# Recognition of a HicA family toxin by a minibinder

The target is a HicA family toxin of a type II toxin-antitoxin system.

Target sequence: MSRLNPCKRRDFIKKLRKLGFEQPRSGTRHQFMIYQQYRLTIPSNSEYSVPQLKMMIKEVENIMSREITIDEWNEL

Starting binder sequence: MSEFLEALRRIRTVDDVEDYIRLYRGGEAIEEEIAEALAEVDEETLDRLTRLVFALYRERGPEVDAQAFIKFMENLSDRAGDSFWRAFDRSMEQ

Backbone model:
């Protein structure tokens, strides 16, 4: 059974680019990435642990209005 | 003293945190006010907010407004640095 692994920030960004998010942009305090009209804040820490990653993938799913399976995420 | 800062100081429960982060629905100007308030809280308040936001996610994770939660967590991490995320990881170990 597939499981979620920690993900480096730069790899997280690459996966979002493959999903159709635009390149990261700088806001006043934090970076964000845009999918259509929606923004996702990109936390500044260099590696996202499994709990943090789950939280972020949930928001990616909300933004894209679809589920992203662990298998799909791992293959990005 | 801003109303956003005073409201942070009054937070005592998980419900209080969840109510507070709903303020993010007010848009960018509110977002900036909250960020400024979080930059100014004392260490005791910061520690309390950190414990409560971790508890909020543990207790209500699937039901939490993910956008608001992520913004609040990132603002808190600006104060605590890398130790914040390590503390979050430890809090989530199960």
């Amino acid at each position: 059974m597939s499981r979620l692994n920690p993900c480096k920030r730069r790899d997280f960004i690459k996966k979002l680019r493959k999903l159709g998010f635009e390149q990261p942009r700088s806001g006043t305090r934090h970076q964000f990435m845009i999918y259509q009209q929606y923004r996702l804040t990109i936390p500044s820490n260099s590696e996202y642990s499994v709990p943090q990653l789950k939280m972020m993938i949930k928001e990616v799913e909300n933004i894209m209005s679809r589920e992203i399976t662990i298998d799909e995420w791992n293959e990005l | 003293m801003s109303e956003f800062l005073e409201a942070l100081r009054r937070i005592r429960t998980v419900d209080d945190v969840e109510d507070y982060i709903r303020l993010y629905r007010g848009g960018e100007a509110i977002e900036e006010e909250i960020a400024e308030a979080l930059a100014e809280v004392d260490e005791e308040t910061l520690d309390r907010l950190t414990r409560l936001v971790f508890a909020l996610y543990r207790e209500r994770g699937p039901e939490v407004d993910a956008q608001a939660f992520i913004k609040f967590m990132e603002n808190l991490s600006d104060r605590a640095g890398d130790s914040f995320w390590r503390a979050f990881d430890r809090s989530m170990e199960q």

All structures and binding outcomes described here are computed predictions, not measurements.

## Binder helices 2, 5 and 6

The first mutant, L23K, is predicted to bind about as well as its parent, the starting sequence. Neither leucine nor lysine at this helix 2 position keeps a steady contact with the target, which probably explains why the added charge matters so little. The parent sequence is retained.

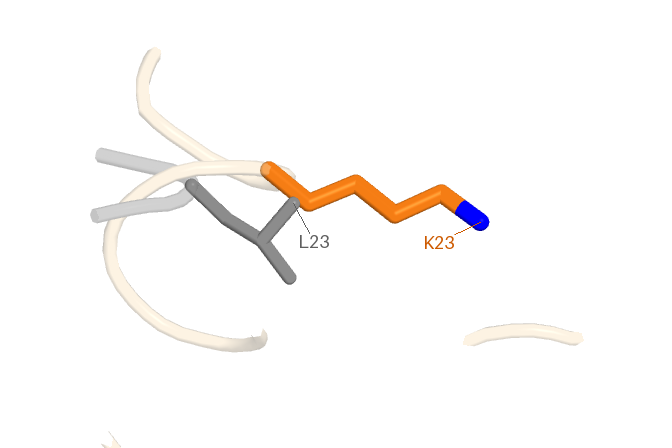
L23K, with the old side chain gray and the new one orange; target residues, blue in these close-ups, are too distant to appear. Dashes in these pictures mark polar contacts in a single prediction; a bond that most other predictions lack is treated as absent in the text.

Together, E74Y and F88T are predicted to be severely detrimental to binding. In the parent sequence, E74 on helix 5 rests against target H30, T41 and P43 and hydrogen-bonds to target S44, while F88 on helix 6 covers target P51 and Q52. The mutant has no reliable modelled placement, and either replacement could be responsible.

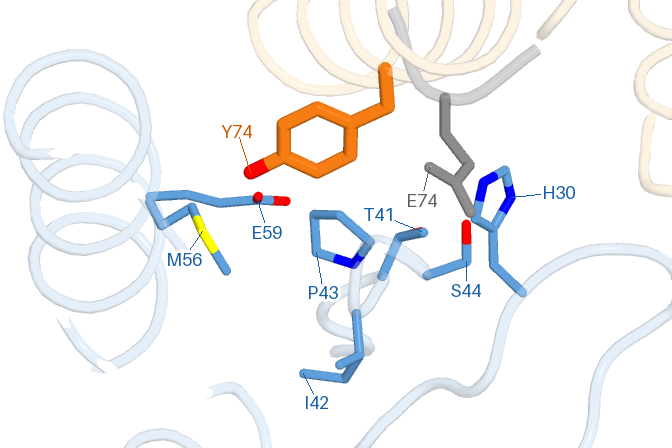
E74Y with target H30, T41, P43 and S44.

## Helix 5 and the strand around target T41

In modelled binding, the I70Y mutant is impaired. Binder I70 lies against target T41, M55 and E59. Tyrosine reaches target L40 and M56 and hydrogen-bonds to the T41 backbone, but binder E74 loses its bonds to target S44, and binder A66 leaves target E59. The larger ring seems to disturb its neighbours' fit.

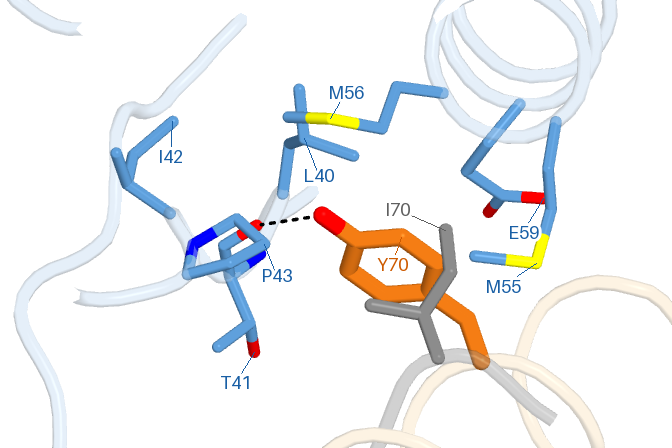
I70Y with target L40, T41, M55, M56 and E59.

The predicted affinity of the K71V mutant rises above that of the parent sequence. Lysine only grazes target T41, whereas valine settles against it, and nearby binder Q67 gains hydrogen bonds to the same threonine. A short, branched side chain may suit threonine's methyl group better than a flexible, charged one. K71V is carried forward.

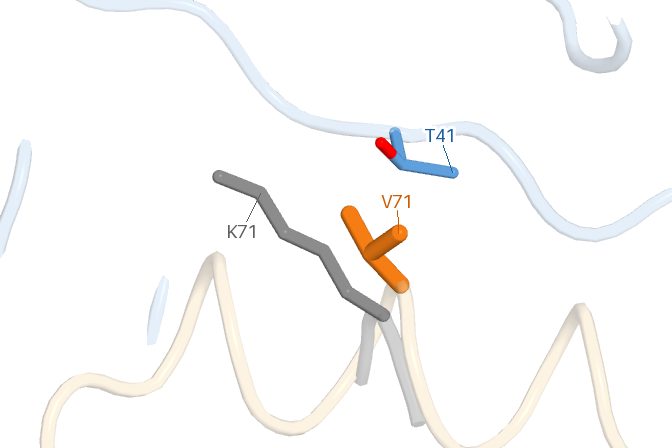
K71V with target T41.

On this new parent sequence, I70Y gives a large predicted loss of affinity. Isoleucine here touches target T41, P43, M56 and E59. Tyrosine again reaches L40 and the T41 backbone, while binder A66 again leaves E59 and binder E32 loses its salt bridge to target R29. Both backgrounds suggest that the site prefers the compact aliphatic residue.

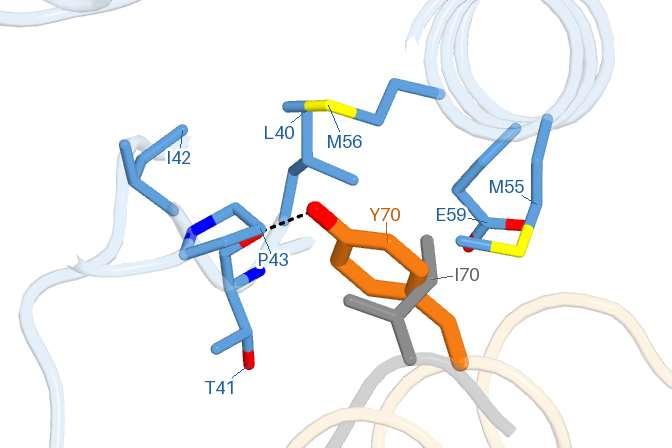
I70Y in the V71 background, with target L40, T41, P43, M55 and M56.

The computed effect of E74R on binding is strongly negative. Glutamate sits against target H30 and P43 and hydrogen-bonds to both the backbone and side chain of S44; with arginine, no trustworthy complex emerges. This single replacement suggests that the loop needs a hydrogen-bond acceptor, a role that a long, positive donor cannot fill.

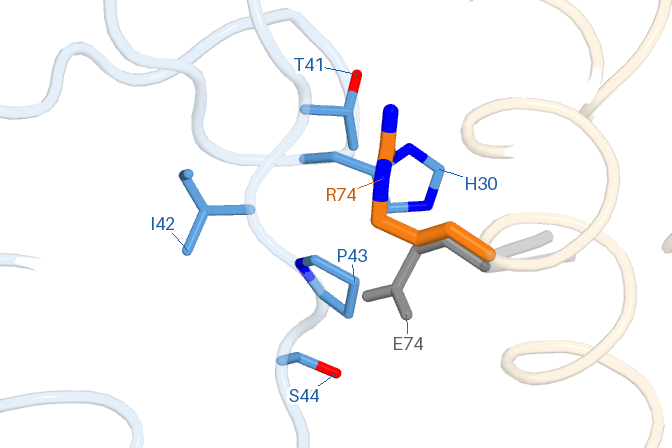
E74R, laid onto the earlier design's pose, with target H30, P43 and S44.

Prediction places Q67H far above the parent sequence. Glutamine touches target L40 and hydrogen-bonds to T41; the histidine residue instead makes a backbone hydrogen bond with target E59. Binder Y57 gains packing and a hydrogen bond at target P51, while binder V71 leaves T41. These exchanges do not readily explain so large a gain. Q67H joins the parent sequence.

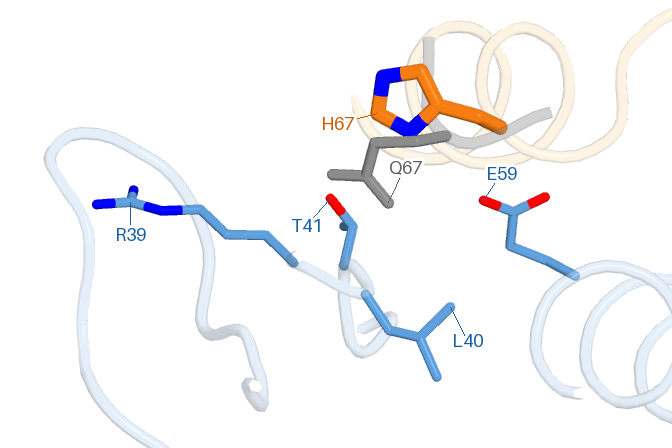
Q67H with target R39, L40, T41 and E59.

## Helix 6 and the target's loops

For modelled binding, D89N is neutral. On helix 6, aspartate and asparagine both hydrogen-bond to target S49. A serine hydroxyl can pair with a carboxylate or an amide, so the charge appears dispensable. The parent sequence keeps D89.

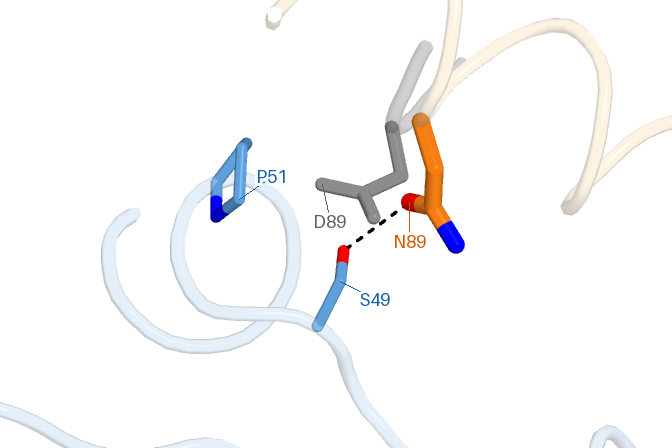
D89N with target S49 and P51.

The mutant carrying E74D and F88W is predicted to bind less well. The shorter aspartate keeps the bonds to target S44 but no longer reaches H30. Tryptophan keeps phenylalanine's contacts with target P51 and Q52, adding M55 and a hydrogen bond to the P51 backbone. The binder shifts, its Y57 leaves P51, and its E28 loses a salt bridge to target R39. Neither replacement can be blamed alone.

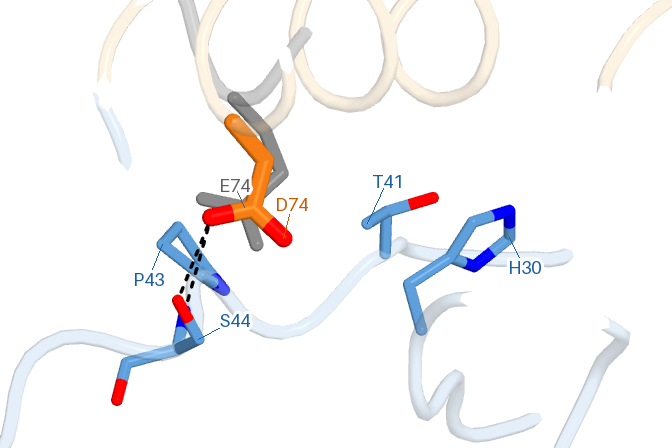
E74D with target H30, T41, P43 and S44.

## Helix 3 and the target's arginines

With E36D, predicted affinity stays level with the parent sequence. Glutamate scarcely meets target R29, whereas aspartate forms a salt bridge with it. Exposed ion pairs compete with water, which may be why this one brings no clear benefit. It is not adopted.

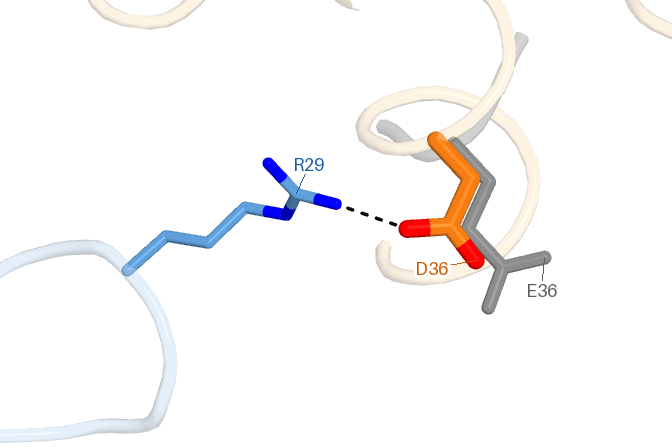
E36D with target R29.

E28M likewise leaves computed affinity about where it was. The glutamate's salt bridge to target R39 gives way to methionine packing against that arginine. Either the bridge contributes little or nonpolar contact makes up for it. The parent sequence keeps E28.

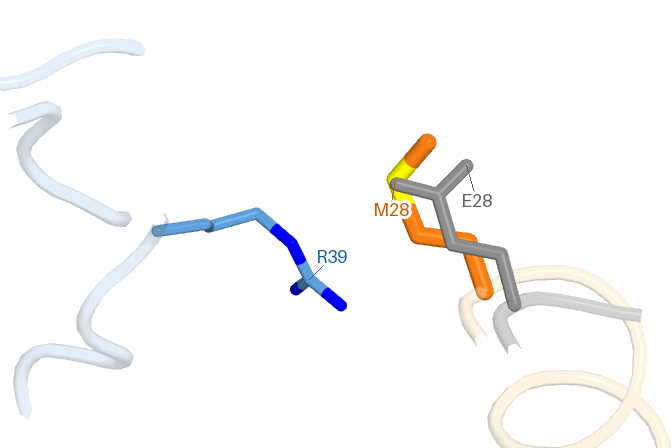
E28M with target R39.

## The face opposite target M55, K58 and E59

The combined effect of A66E and F69G on predicted binding is sharply negative. On helix 5, alanine touches target E59. Glutamate adds a salt bridge to target K58 and a hydrogen bond to N62, but also brings its charge close to that of E59. Glycine all but abandons the contact that F69 makes with target M55. Repulsion, lost packing and a more flexible helix are all plausible causes.

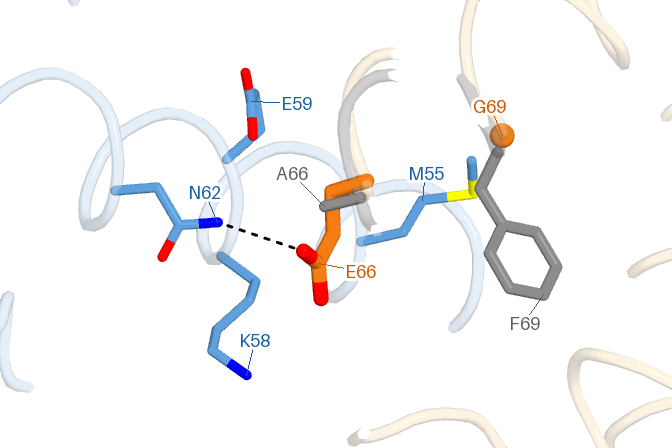
A66E and F69G with target M55, K58, E59 and N62.

Y57F with A66Y falls below the parent sequence in predicted binding. On helix 4, phenylalanine still touches target M55 but loses tyrosine's packing and hydrogen bond at P51. Y66 extends beyond target E59 to L40, T41, M55 and M56, much as Y70 does in the I70Y mutants. The binder shifts and its I70 leaves T41, suggesting crowding, although the two replacements are not separated.

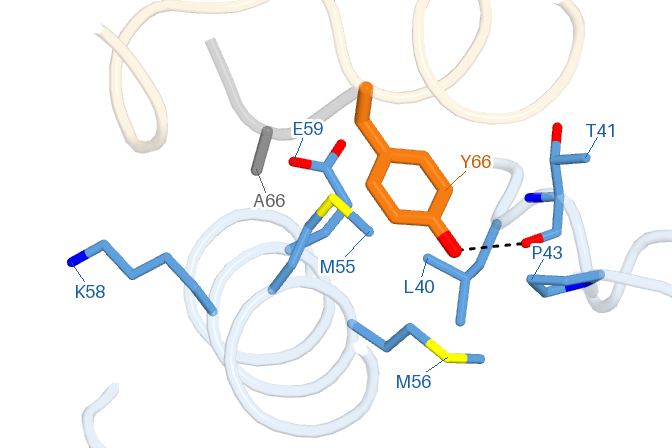
A66Y with target L40, T41, M55, M56 and E59.

Paired, H67Y and F88P are expected to be highly detrimental to binding. The parent's H67 makes a backbone bond with target E59 and its F88 covers target P51 and Q52, but the mutant cannot be placed with confidence. Proline may disrupt helix 6, or tyrosine may fit poorly at position 67.

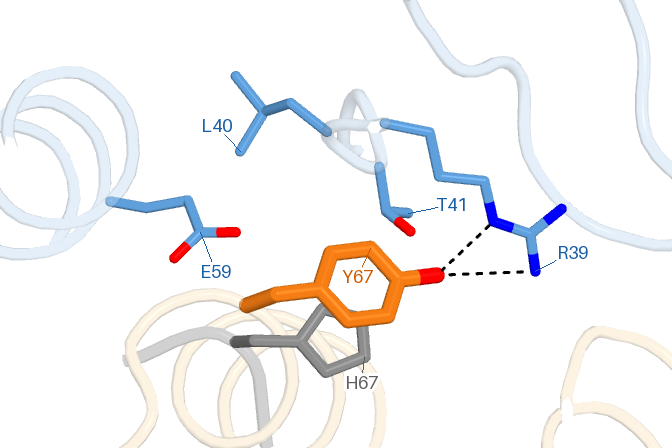
H67Y with target R39, L40, T41 and E59.

Modelled binding is improved in the mutant with A66L and A68G. Leucine extends alanine's contact with target E59 to K58, plausibly using the hydrocarbon stems of both side chains without adding charge. Binder P62 also settles against K58, though the Y57 contacts with target P51 and the H67 bond to E59 disappear. Position 68 has no steady target contact before or after, so leucine is the likelier contributor, but an indirect role for glycine remains possible. Both replacements enter the parent sequence.

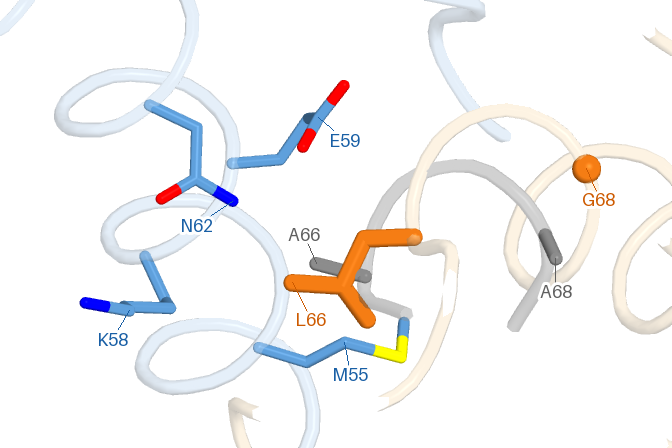
A66L and A68G with target M55, K58, E59 and N62.

## The flanks at target P51 and R29

The expected affinity of the M92F mutant stays close to that of the parent sequence. Near the end of helix 6, methionine and phenylalanine both lie against target P51, whose ring seems to accept either nonpolar partner. M92 is retained.

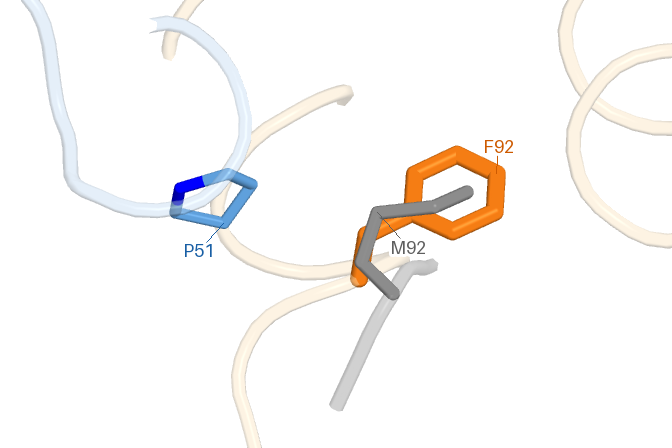
M92F with target P51.

E32N gives roughly equal predicted affinity. On helix 3, glutamate's salt bridge to target R29 is exchanged for asparagine's packing and hydrogen bond with target T28. One polar contact appears to serve as well as the other, and E32 stays.

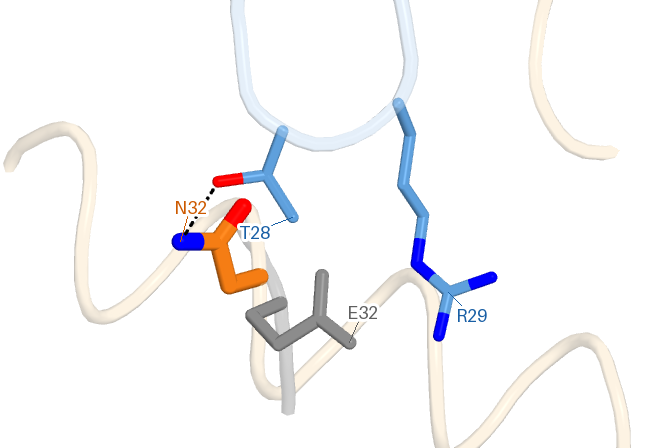
E32N with target T28 and R29.

The computed effect of E36K is neutral. Lysine, like glutamate, only brushes target R29, probably too loosely for the charge reversal to matter. The parent sequence is unchanged.

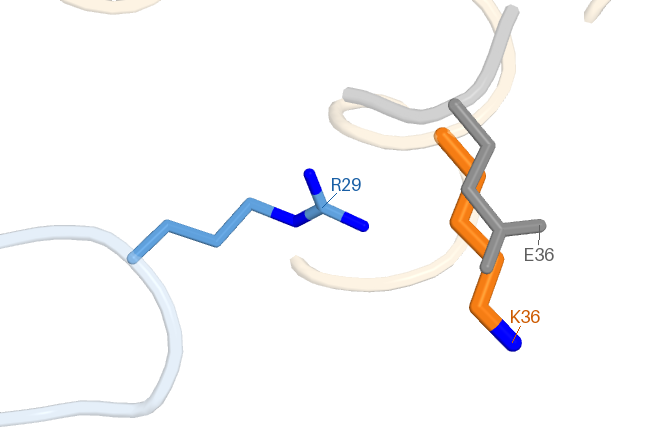
E36K with target R29.

## What the target asks of a binder

The best design carries A66L, Q67H, A68G and K71V. It is predicted to bind far better than the starting sequence, with a confidently modelled interface.

Final binder sequence: MSEFLEALRRIRTVDDVEDYIRLYRGGEAIEEEIAEALAEVDEETLDRLTRLVFALYRERGPEVDLHGFIVFMENLSDRAGDSFWRAFDRSMEQ

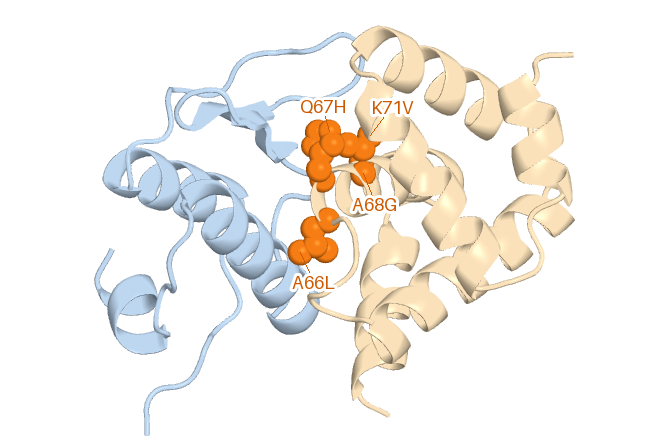
The final complex, with the target pale blue, the binder pale orange and the side chains that differ from the start as orange spheres.

The predictions favor a nonpolar centre built on binder helix 5. A compact I70 meets target T41, P43, M55, M56 and E59, binder Y57 and F69 cover M55, and L66, introduced alongside G68, lies across target K58 and E59. Histidine is preferred to glutamine at 67 and valine to lysine at 71, although neither keeps a steady target contact in the final model.

Beside this centre, the models favor glutamate at 74 to hydrogen-bond with target S44, while binder N75 and D78 bond to target H30. Helix 6 supplies W85 against target P43, N45, Q52 and M55, and nonpolar F88 and M92 against P51. Binder positions 23, 28, 32, 36, 89 and 92 tolerate the replacements tried, and salt bridges to the target's arginines offer little predicted advantage.

The clearest things to avoid are tyrosine at 70 and arginine at 74. Glutamate or tyrosine at 66, glycine at 69 and replacements of F88 also accompany weaker predicted binding, but only in paired mutants, so their individual costs remain uncertain.